Interviewer: What surface does this antibody Fv cover on its target, an actinomycete deazaflavin-dependent oxidoreductase of the nitroreductase family?

Designer: An arginine-rich patch of strands, with neighbouring loops and a helix end. All structures and binding outcomes here are computed predictions, not measurements.

Interviewer: The target sequence is: MARYIAPGRLVRAVVNPLVMRFGAATTLVVRARVTGRTQAVPVNVLDYEGGRYLVAVRGETQWVRNLRAAGECELRRRGRVYRYVAEEVPVEDREPVIAAYRERWDSQVRRFFQALPDPADHPVFRLRQA

The starting Fv, numbered sequentially along each chain, is: VH: QVQLQESGPGLVAPSQSLSITCTVSGFSLTSFTVNWVRQPPGKGLEWLGMIEASGGTNYNSALKSRLSISKDNSKSQVFLKMNSLHTDDTARYYCARQTVSYFWYWGQGTTVTVSS VL: DIVLTQSPASLSASVGETVTITCRASGNINNVLAWYQQKQGKSPQLLVYYADILADGVPSRFSGSGSGTQYSLKINSLQPDDFGSYYCQHSTKETTFGGGTKLEIK

Modelled complex:
């Protein structure tokens, strides 16, 4: 079984500035560990039981590896920049967060969890304001 | 409150080694990259290197052979070591906390004079 | 890799004037550029990041602009507290600073 679903052709490095200004989408910004350049990726941010989370639906992608190395990131929404520390959630603690995430975005993400059913294949990060 | 404080030897002889400690508070070294930057008297800022939250390092390629950066996460300390000092290494040495690509918090700096 | 060329190296101006400092990059840096202020005897402080976003608490009389290889810091209605040195910065694997601009009171 693949440890991740193949890299998205869509948005990995460059986000259209006009989309960022007018859309409701949230963009994760993190330093790329190899090049030192910024990586920008659209994300669904989960607010759950007083915590804020990112869930890697495609598995261990480049942004996951970059966030592990950097320990921190930004979220950009509606032209504003918010700074966060990112703490990876241990595998044994992921299931409640993943369940809440899937409930909220089920139609969008169902196929990724069907392809990668093991919580170990879905890194989860808790975000705290930096 | 986020704080960084540098502590160093003040005066060091040429050819000796420099050791400076950056002690941090208000954040964890497991969550942020810390950079070292120096400033010779009356001159500009020169980046020396950095250590990532994960422990990975990058160095100014011109100085890499003489530099070593390490940290102790449990003590909230980052260490800079520079070997084979020259009088040109006289400077104020800063540590700074990075967020993505930018240095939001700086220590006060500590002056190191390299002189016989 | 990237070299930042700052100009002017020094600048004299009076309180109330508007000044502009420039930073030219040797290659396209895609707005990944910061400006720092350093007052005499003090540590640098972040003023602007991503070329045009003011850091927290920075007065609106400061503004950054530019794209590609050409960037500027503008200070409107110069105040006594604005005198000091200014540095631009870009980061990839290595971080580089411009040579600095010393802003002195006339």
């Amino acid at each position: 079984m693949a440890r991740y679903i193949a890299p998205g052709r869509l948005v990995r490095a460059v986000v259209n500035p006009l989309v960022m200004r007018f859309g409701a989408a949230t963009t994760l910004v993190v330093r790329a560990r190899v090049t030192g350049r910024t990586q920008a990726v659209p994300v669904n941010v989960l607010d759950y039981e007083g915590g804020r989370y990112l869930v890697a639906v495609r598995g261990e992608t480049q942004w996951v590896r970059n966030l592990r190395a950097a320990g921190e990131c930004e979220l950009r929404r509606r032209g504003r920049v918010y700074r966060y520390v990112a703490e990876e959630v241990p595998v044994e603690d992921r299931e409640p967060v993943i369940a809440a995430y899937r409930e909220r975005w089920d139609s969008q993400v169902r196929r990724f969890f069907q392809a990668l059913p093991d919580p170990a294949d879905h890194p989860v990060f808790r975000l705290r304001q930096a | 409150q986020v704080q960084l404080q540098e502590s160093g030897p003040g005066l060091v002889a040429p050819s000796q080694s420099l050791s400076i400690t950056c002690t941090v508070s208000g954040f964890s070294l497991t969550s942020f990259t810390v950079n070292w930057v120096r400033q010779p008297p009356g001159k500009g800022l020169e980046w020396l290197g950095m250590i990532e939250a994960s422990g990975g390092t990058n160095y100014n390629s011109a100085l890499k052979s003489r530099l070593s950066i390490s940290k102790d996460n449990s003590k909230s300390q980052v260490f800079l070591k520079m070997n084979s000092l020259h009088t040109d290494d006289t400077a104020r040495y800063y540590c700074a906390r990075q967020t993505v690509s930018y240095f939001w918090y700086w220590g006060q700096g500590t002056t190191v004079t390299v002189s016989s | 890799d990237i070299v930042l060329t700052q100009s002017p190296a020094s600048l004299s101006a009076s309180v109330g004037e508007t000044v502009t400092i420039t930073c030219r990059a040797s290659g396209n840096i895609n707005n990944v550029l910061a400006w720092y202020q350093q007052k005499q005897g003090k540590s640098p402080q972040l003023l602007v990041y991503y070329a045009d976003i003011l850091a927290d608490g920075v007065p609106s009389r400061f503004s950054g602009s530019g794209s590609g290889t050409q960037y500027s810091l503008k200070i409107n209605s110069l105040q006594p507290d604005d005198f000091g040195s200014y540095y631009c910065q870009h980061s990839t694997k290595e971080t580089t600073f411009g040579g600095g601009t010393k802003l002195e009171i006339k």

The first mutant pairs VH S31N with VL T92S. VH S31 rests on target V85, while VL T92 grazes target R31 and T35 through R37. Weaker or stronger?

Designer: Stronger, the prediction says, so this becomes the reference. VH N31 keeps V85 and hydrogen-bonds to the target G71 backbone, VL S92 still only grazes, and VH S101 gains a bond to target T38. Asparagine's longer reach may help, but neither edit is tested alone.

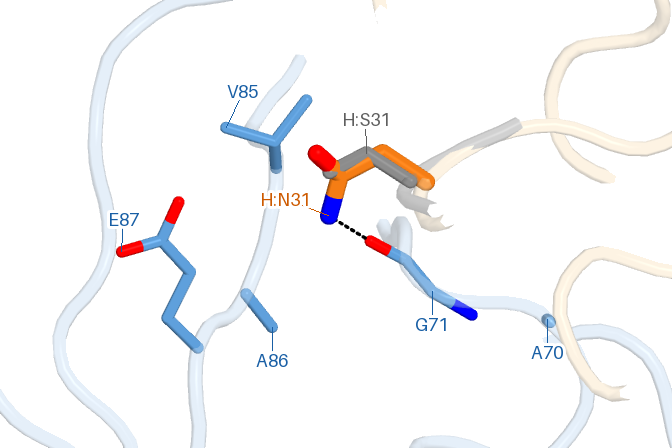
VH S31N near target G71, V85 and A86, with the old side chain gray, the new one orange and target residues blue. Here and below, any dashes link polar atoms that lie close in one sampled model; the description keeps to bonds found in a majority of the models.

Interviewer: Next come VH V100M and VL Y50I. The valine's backbone bonds to target E72 as it packs against C73 and E74; the tyrosine packs and hydrogen-bonds with target E74 and R76. Which way does binding move?

Designer: Sharply downward in the prediction, with no reliable pose to inspect. Isoleucine lacks tyrosine's hydroxyl and methionine may crowd the strand, but either edit could be responsible.

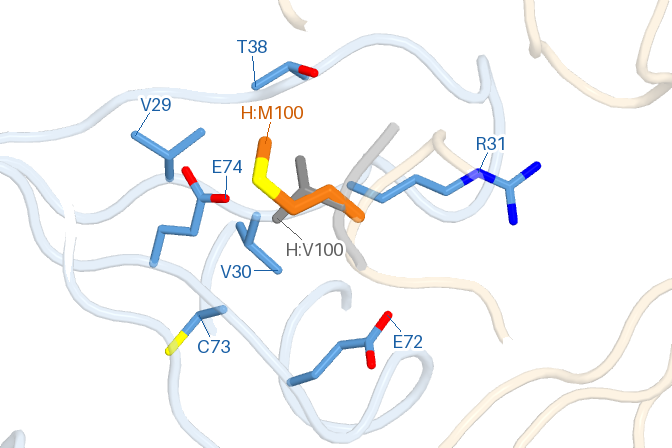
VH V100M near target E72, C73 and E74.

Interviewer: VH T33 only brushes target A70. True or false: T33I strengthens binding.

Designer: False; predicted binding weakens. Isoleucine reaches target R31, but VH A53 and S54 lose their backbone bonds to target A69, and A53 leaves A70. The extra bulk probably displaces CDR-H2.

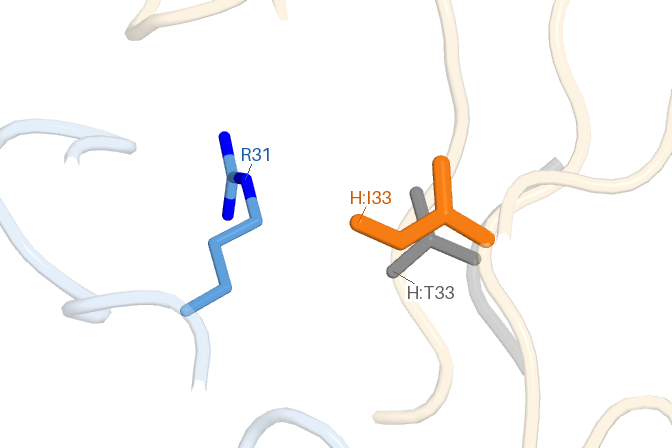
VH T33I beside target R31.

Interviewer: VH M50 lightly touches target R31. Does M50A reduce affinity?

Designer: Yes, predicted affinity falls steeply. Alanine makes no lasting target contact, and VH A53 loses its hold on target A69 and A70, although VL S92 gains a backbone bond to target R31. Methionine may support the CDR-H2 loop.

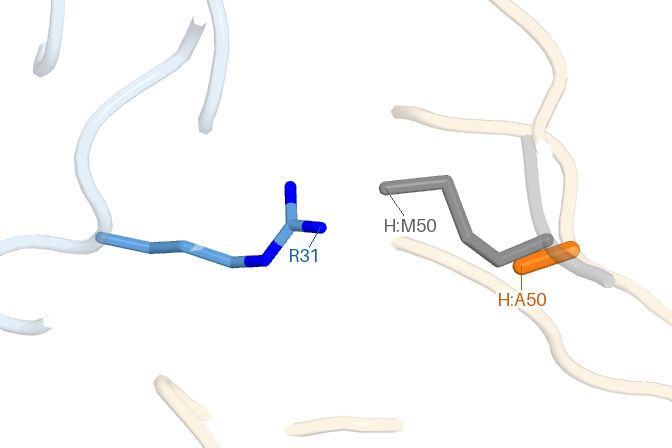
VH M50A beside target R31.

Interviewer: VH T99 lies against target R83. Would T99S bind weaker or stronger than the reference?

Designer: Stronger, as modelled, and the edit is carried forward. Serine merely skims target E72 and R83, so the contacts don't explain the gain.

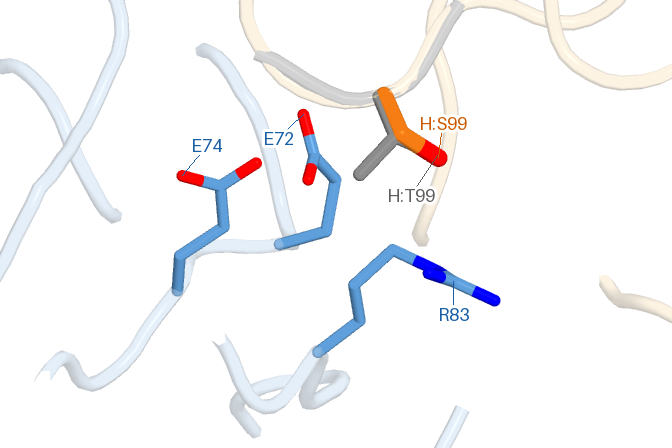
VH T99S near target E72, E74 and R83.

Interviewer: VH W104 also leans on target R83. What direction does W104F take?

Designer: Predicted binding stays level, so the reference stands. Phenylalanine keeps the contact, and VL Y49 adds a hydrogen bond to that arginine. Either aromatic ring apparently suits it.

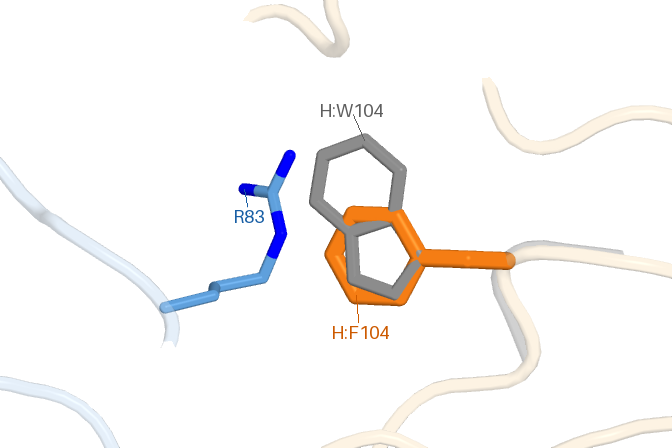
VH W104F beside target R83.

Interviewer: VL N30 has no persistent target contact. True or false: N30D strengthens binding.

Designer: False; computed binding is essentially unchanged, and asparagine stays. Aspartate forms a salt bridge with target R37, while VL Y50 loses its bond to target R76. The two may cancel.

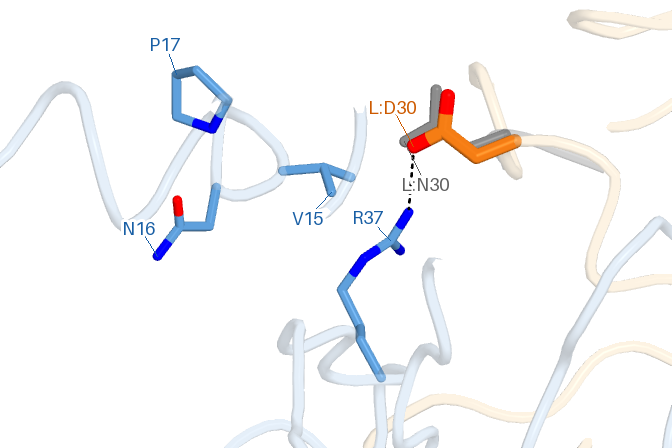
VL N30D near target N16 and R37.

Interviewer: VL V32 just brushes target T38. Does V32H lower affinity?

Designer: No, predicted affinity seems steady, and valine stays. Histidine packs against T38 and hydrogen-bonds to it, perhaps only replacing bonds to water.

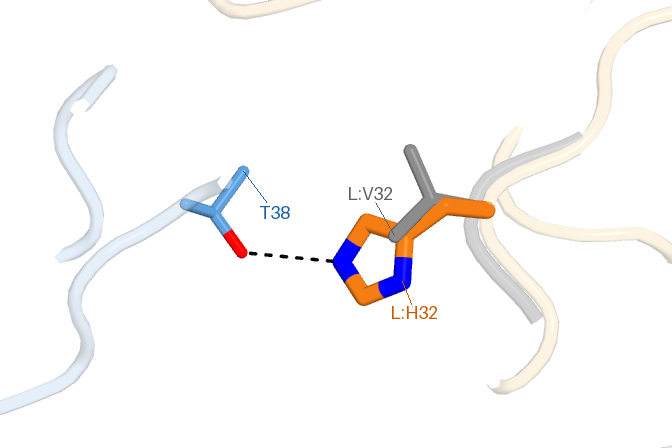
VL V32H beside target T38.

Interviewer: Take VL Y50H with VL K93R. The tyrosine engages target E74 and R76, and the lysine bonds to target T35 backbone to backbone. Weaker or stronger?

Designer: Weaker, the prediction suggests. Histidine keeps tyrosine's contacts, and arginine keeps the T35 bond while adding one to the target V34 backbone. Those contacts explain neither the loss nor which edit causes it.

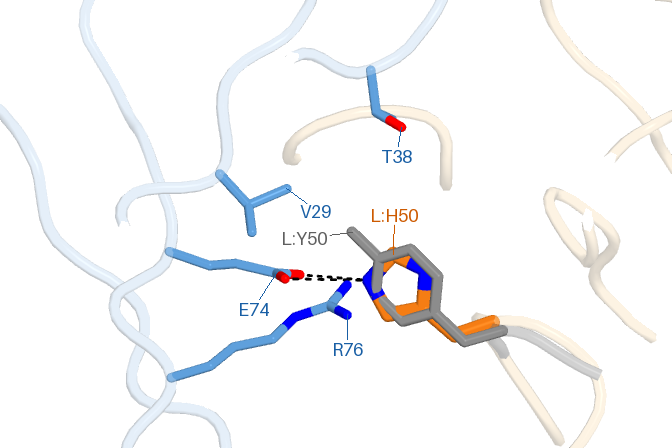
VL Y50H near target E74 and R76.

Interviewer: Now VH N31R with VH S54G. The asparagine rests on target V85 and bonds to the G71 and A86 backbones; the serine packs on target A69 and shares a backbone bond with it. Which direction?

Designer: Far downward in the model, leaving no trustworthy pose. Arginine adds bulk and positive charge against an arginine-rich target, and glycine could loosen CDR-H2, but their effects can't be separated.

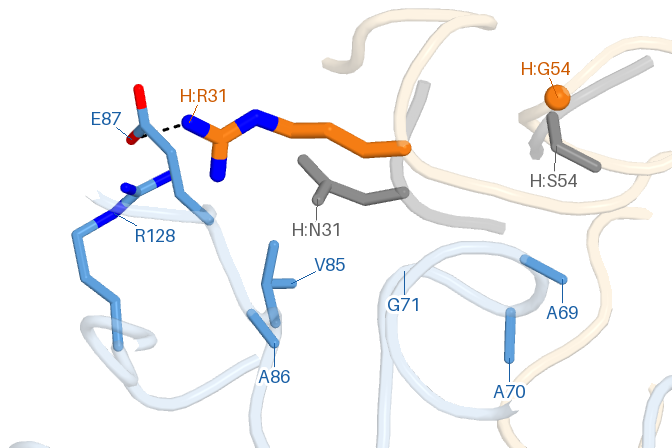
VH N31R and S54G near target A69, G71, V85 and A86.

Interviewer: Consider VH V100I with VL V32N. The first valine holds target E72 and E74, and the second grazes target T38. True or false: the pair strengthens binding.

Designer: False; it is predicted to weaken. Isoleucine keeps the E72 backbone bond and packs against C73 and E74, while asparagine drifts off the target. Such small contact changes leave the cause unclear.

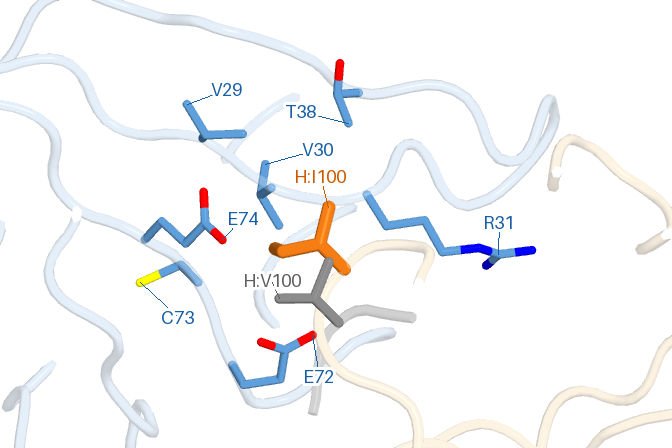
VH V100I near target E72, C73 and E74.

Interviewer: VH E52 forms a salt bridge with target R31. Does E52W reduce affinity?

Designer: No, predicted affinity rises, making this the reference. Tryptophan spreads over target R31, A32, R33, A69 and A70. VH M50 and Q98 also close on R31, with Q98 hydrogen-bonding to it. Broad packing seems to outweigh losing the salt bridge, VH N31's bonds to the target backbone and VL Y50's bond to target R76.

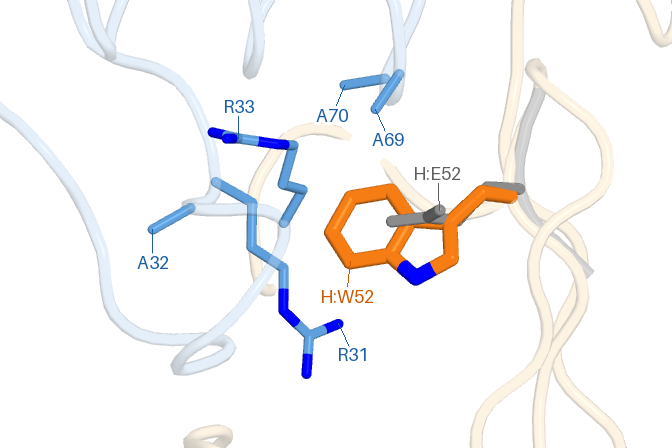
VH E52W among target R31, A32, R33, A69 and A70.

Interviewer: VL V32 still sits lightly on target T38. Is V32T weaker or stronger?

Designer: Probably neither; the predictions are roughly equal, so valine remains. The similarly shaped threonine touches just as lightly, and new contacts from VL N28 and S92 to target R37 apparently add little.

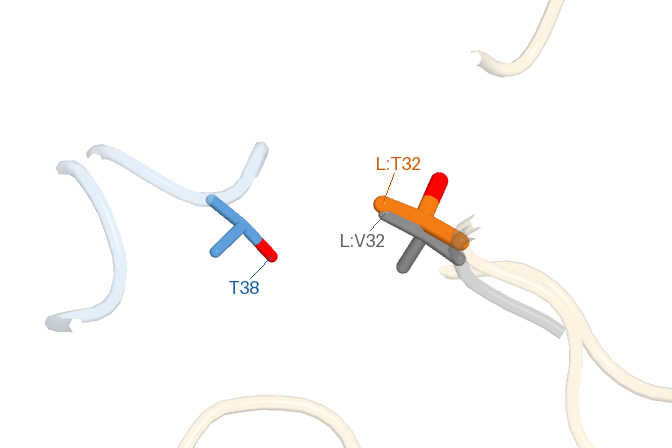
VL V32T beside target T38.

Interviewer: VH F32 packs against target E72 and V85. Which way does F32S move binding?

Designer: Neither way in the prediction, and phenylalanine stays. Serine only skims target A70 and V85, and VH S101 loses its bond to target T38. Neighbours may compensate: VH N31 meets target G71, VH T33 bonds to the target A70 backbone, and VH Q98 bonds to target E72.

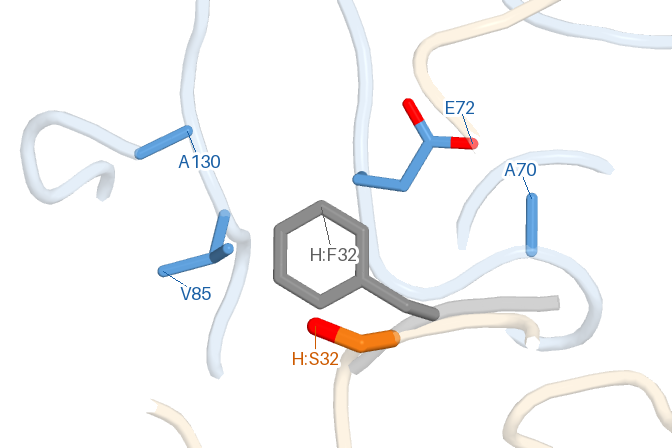
VH F32S near target A70, E72 and V85.

Interviewer: VH T33 remains in slight contact with target A70. True or false: T33L strengthens binding.

Designer: False; predicted binding is much weaker. Leucine presses on target R31 and A70, and new bonds link VH N31 to target G71 and VH V100 to target R31. However, VH Q98 stops packing on R31, and VH S101 loses target T38. As with isoleucine, a larger hydrophobic side chain seems to disturb its neighbours.

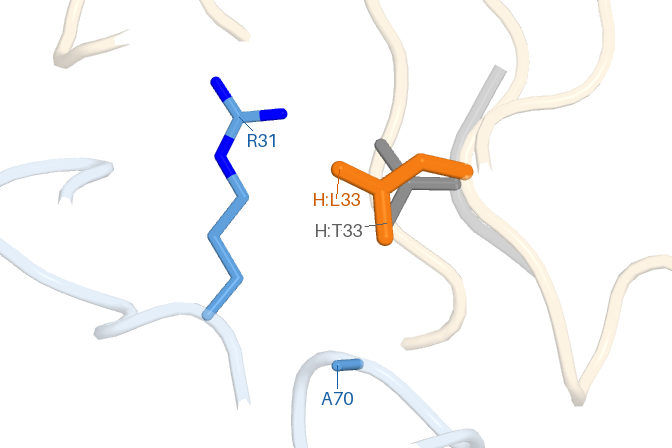
VH T33L near target R31 and A70.

Interviewer: Which design comes out best overall?

Designer: The one carrying VH S31N, T99S and E52W with VL T92S, predicted to bind far better than the start, with a confidently modelled interface. Its sequence is: VH: QVQLQESGPGLVAPSQSLSITCTVSGFSLTNFTVNWVRQPPGKGLEWLGMIWASGGTNYNSALKSRLSISKDNSKSQVFLKMNSLHTDDTARYYCARQSVSYFWYWGQGTTVTVSS VL: DIVLTQSPASLSASVGETVTITCRASGNINNVLAWYQQKQGKSPQLLVYYADILADGVPSRFSGSGSGTQYSLKINSLQPDDFGSYYCQHSSKETTFGGGTKLEIK

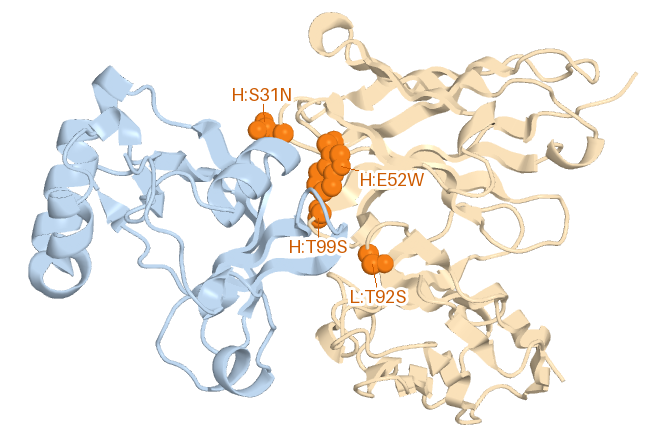
The final complex, with the target pale blue, the binder pale orange and side chains that differ from the start as orange spheres.

Interviewer: What does this target want from a binder?

Designer: The predictions favor a broad aromatic at VH 52, covering target R31 through R33, A69 and A70, with VH M50 and Q98 also against R31. Backbone bonds run from VH A53 and S54 to target A69, VH V100 to target E72, and VL K93 to target T35. Target R83 takes an aromatic at VH 104 and a salt bridge from VL D56, while VL D52 pairs with target R21. Serine is preferred at VH 99.

The predictions argue against larger hydrophobic residues at VH 33 and against trimming VH M50 to alanine. They tentatively favor keeping VH N31, S54 and V100 and VL Y50 and K93, whose replacements lose ground only in paired edits. Extra polar contacts from VL 30 or 32 bring no predicted gain.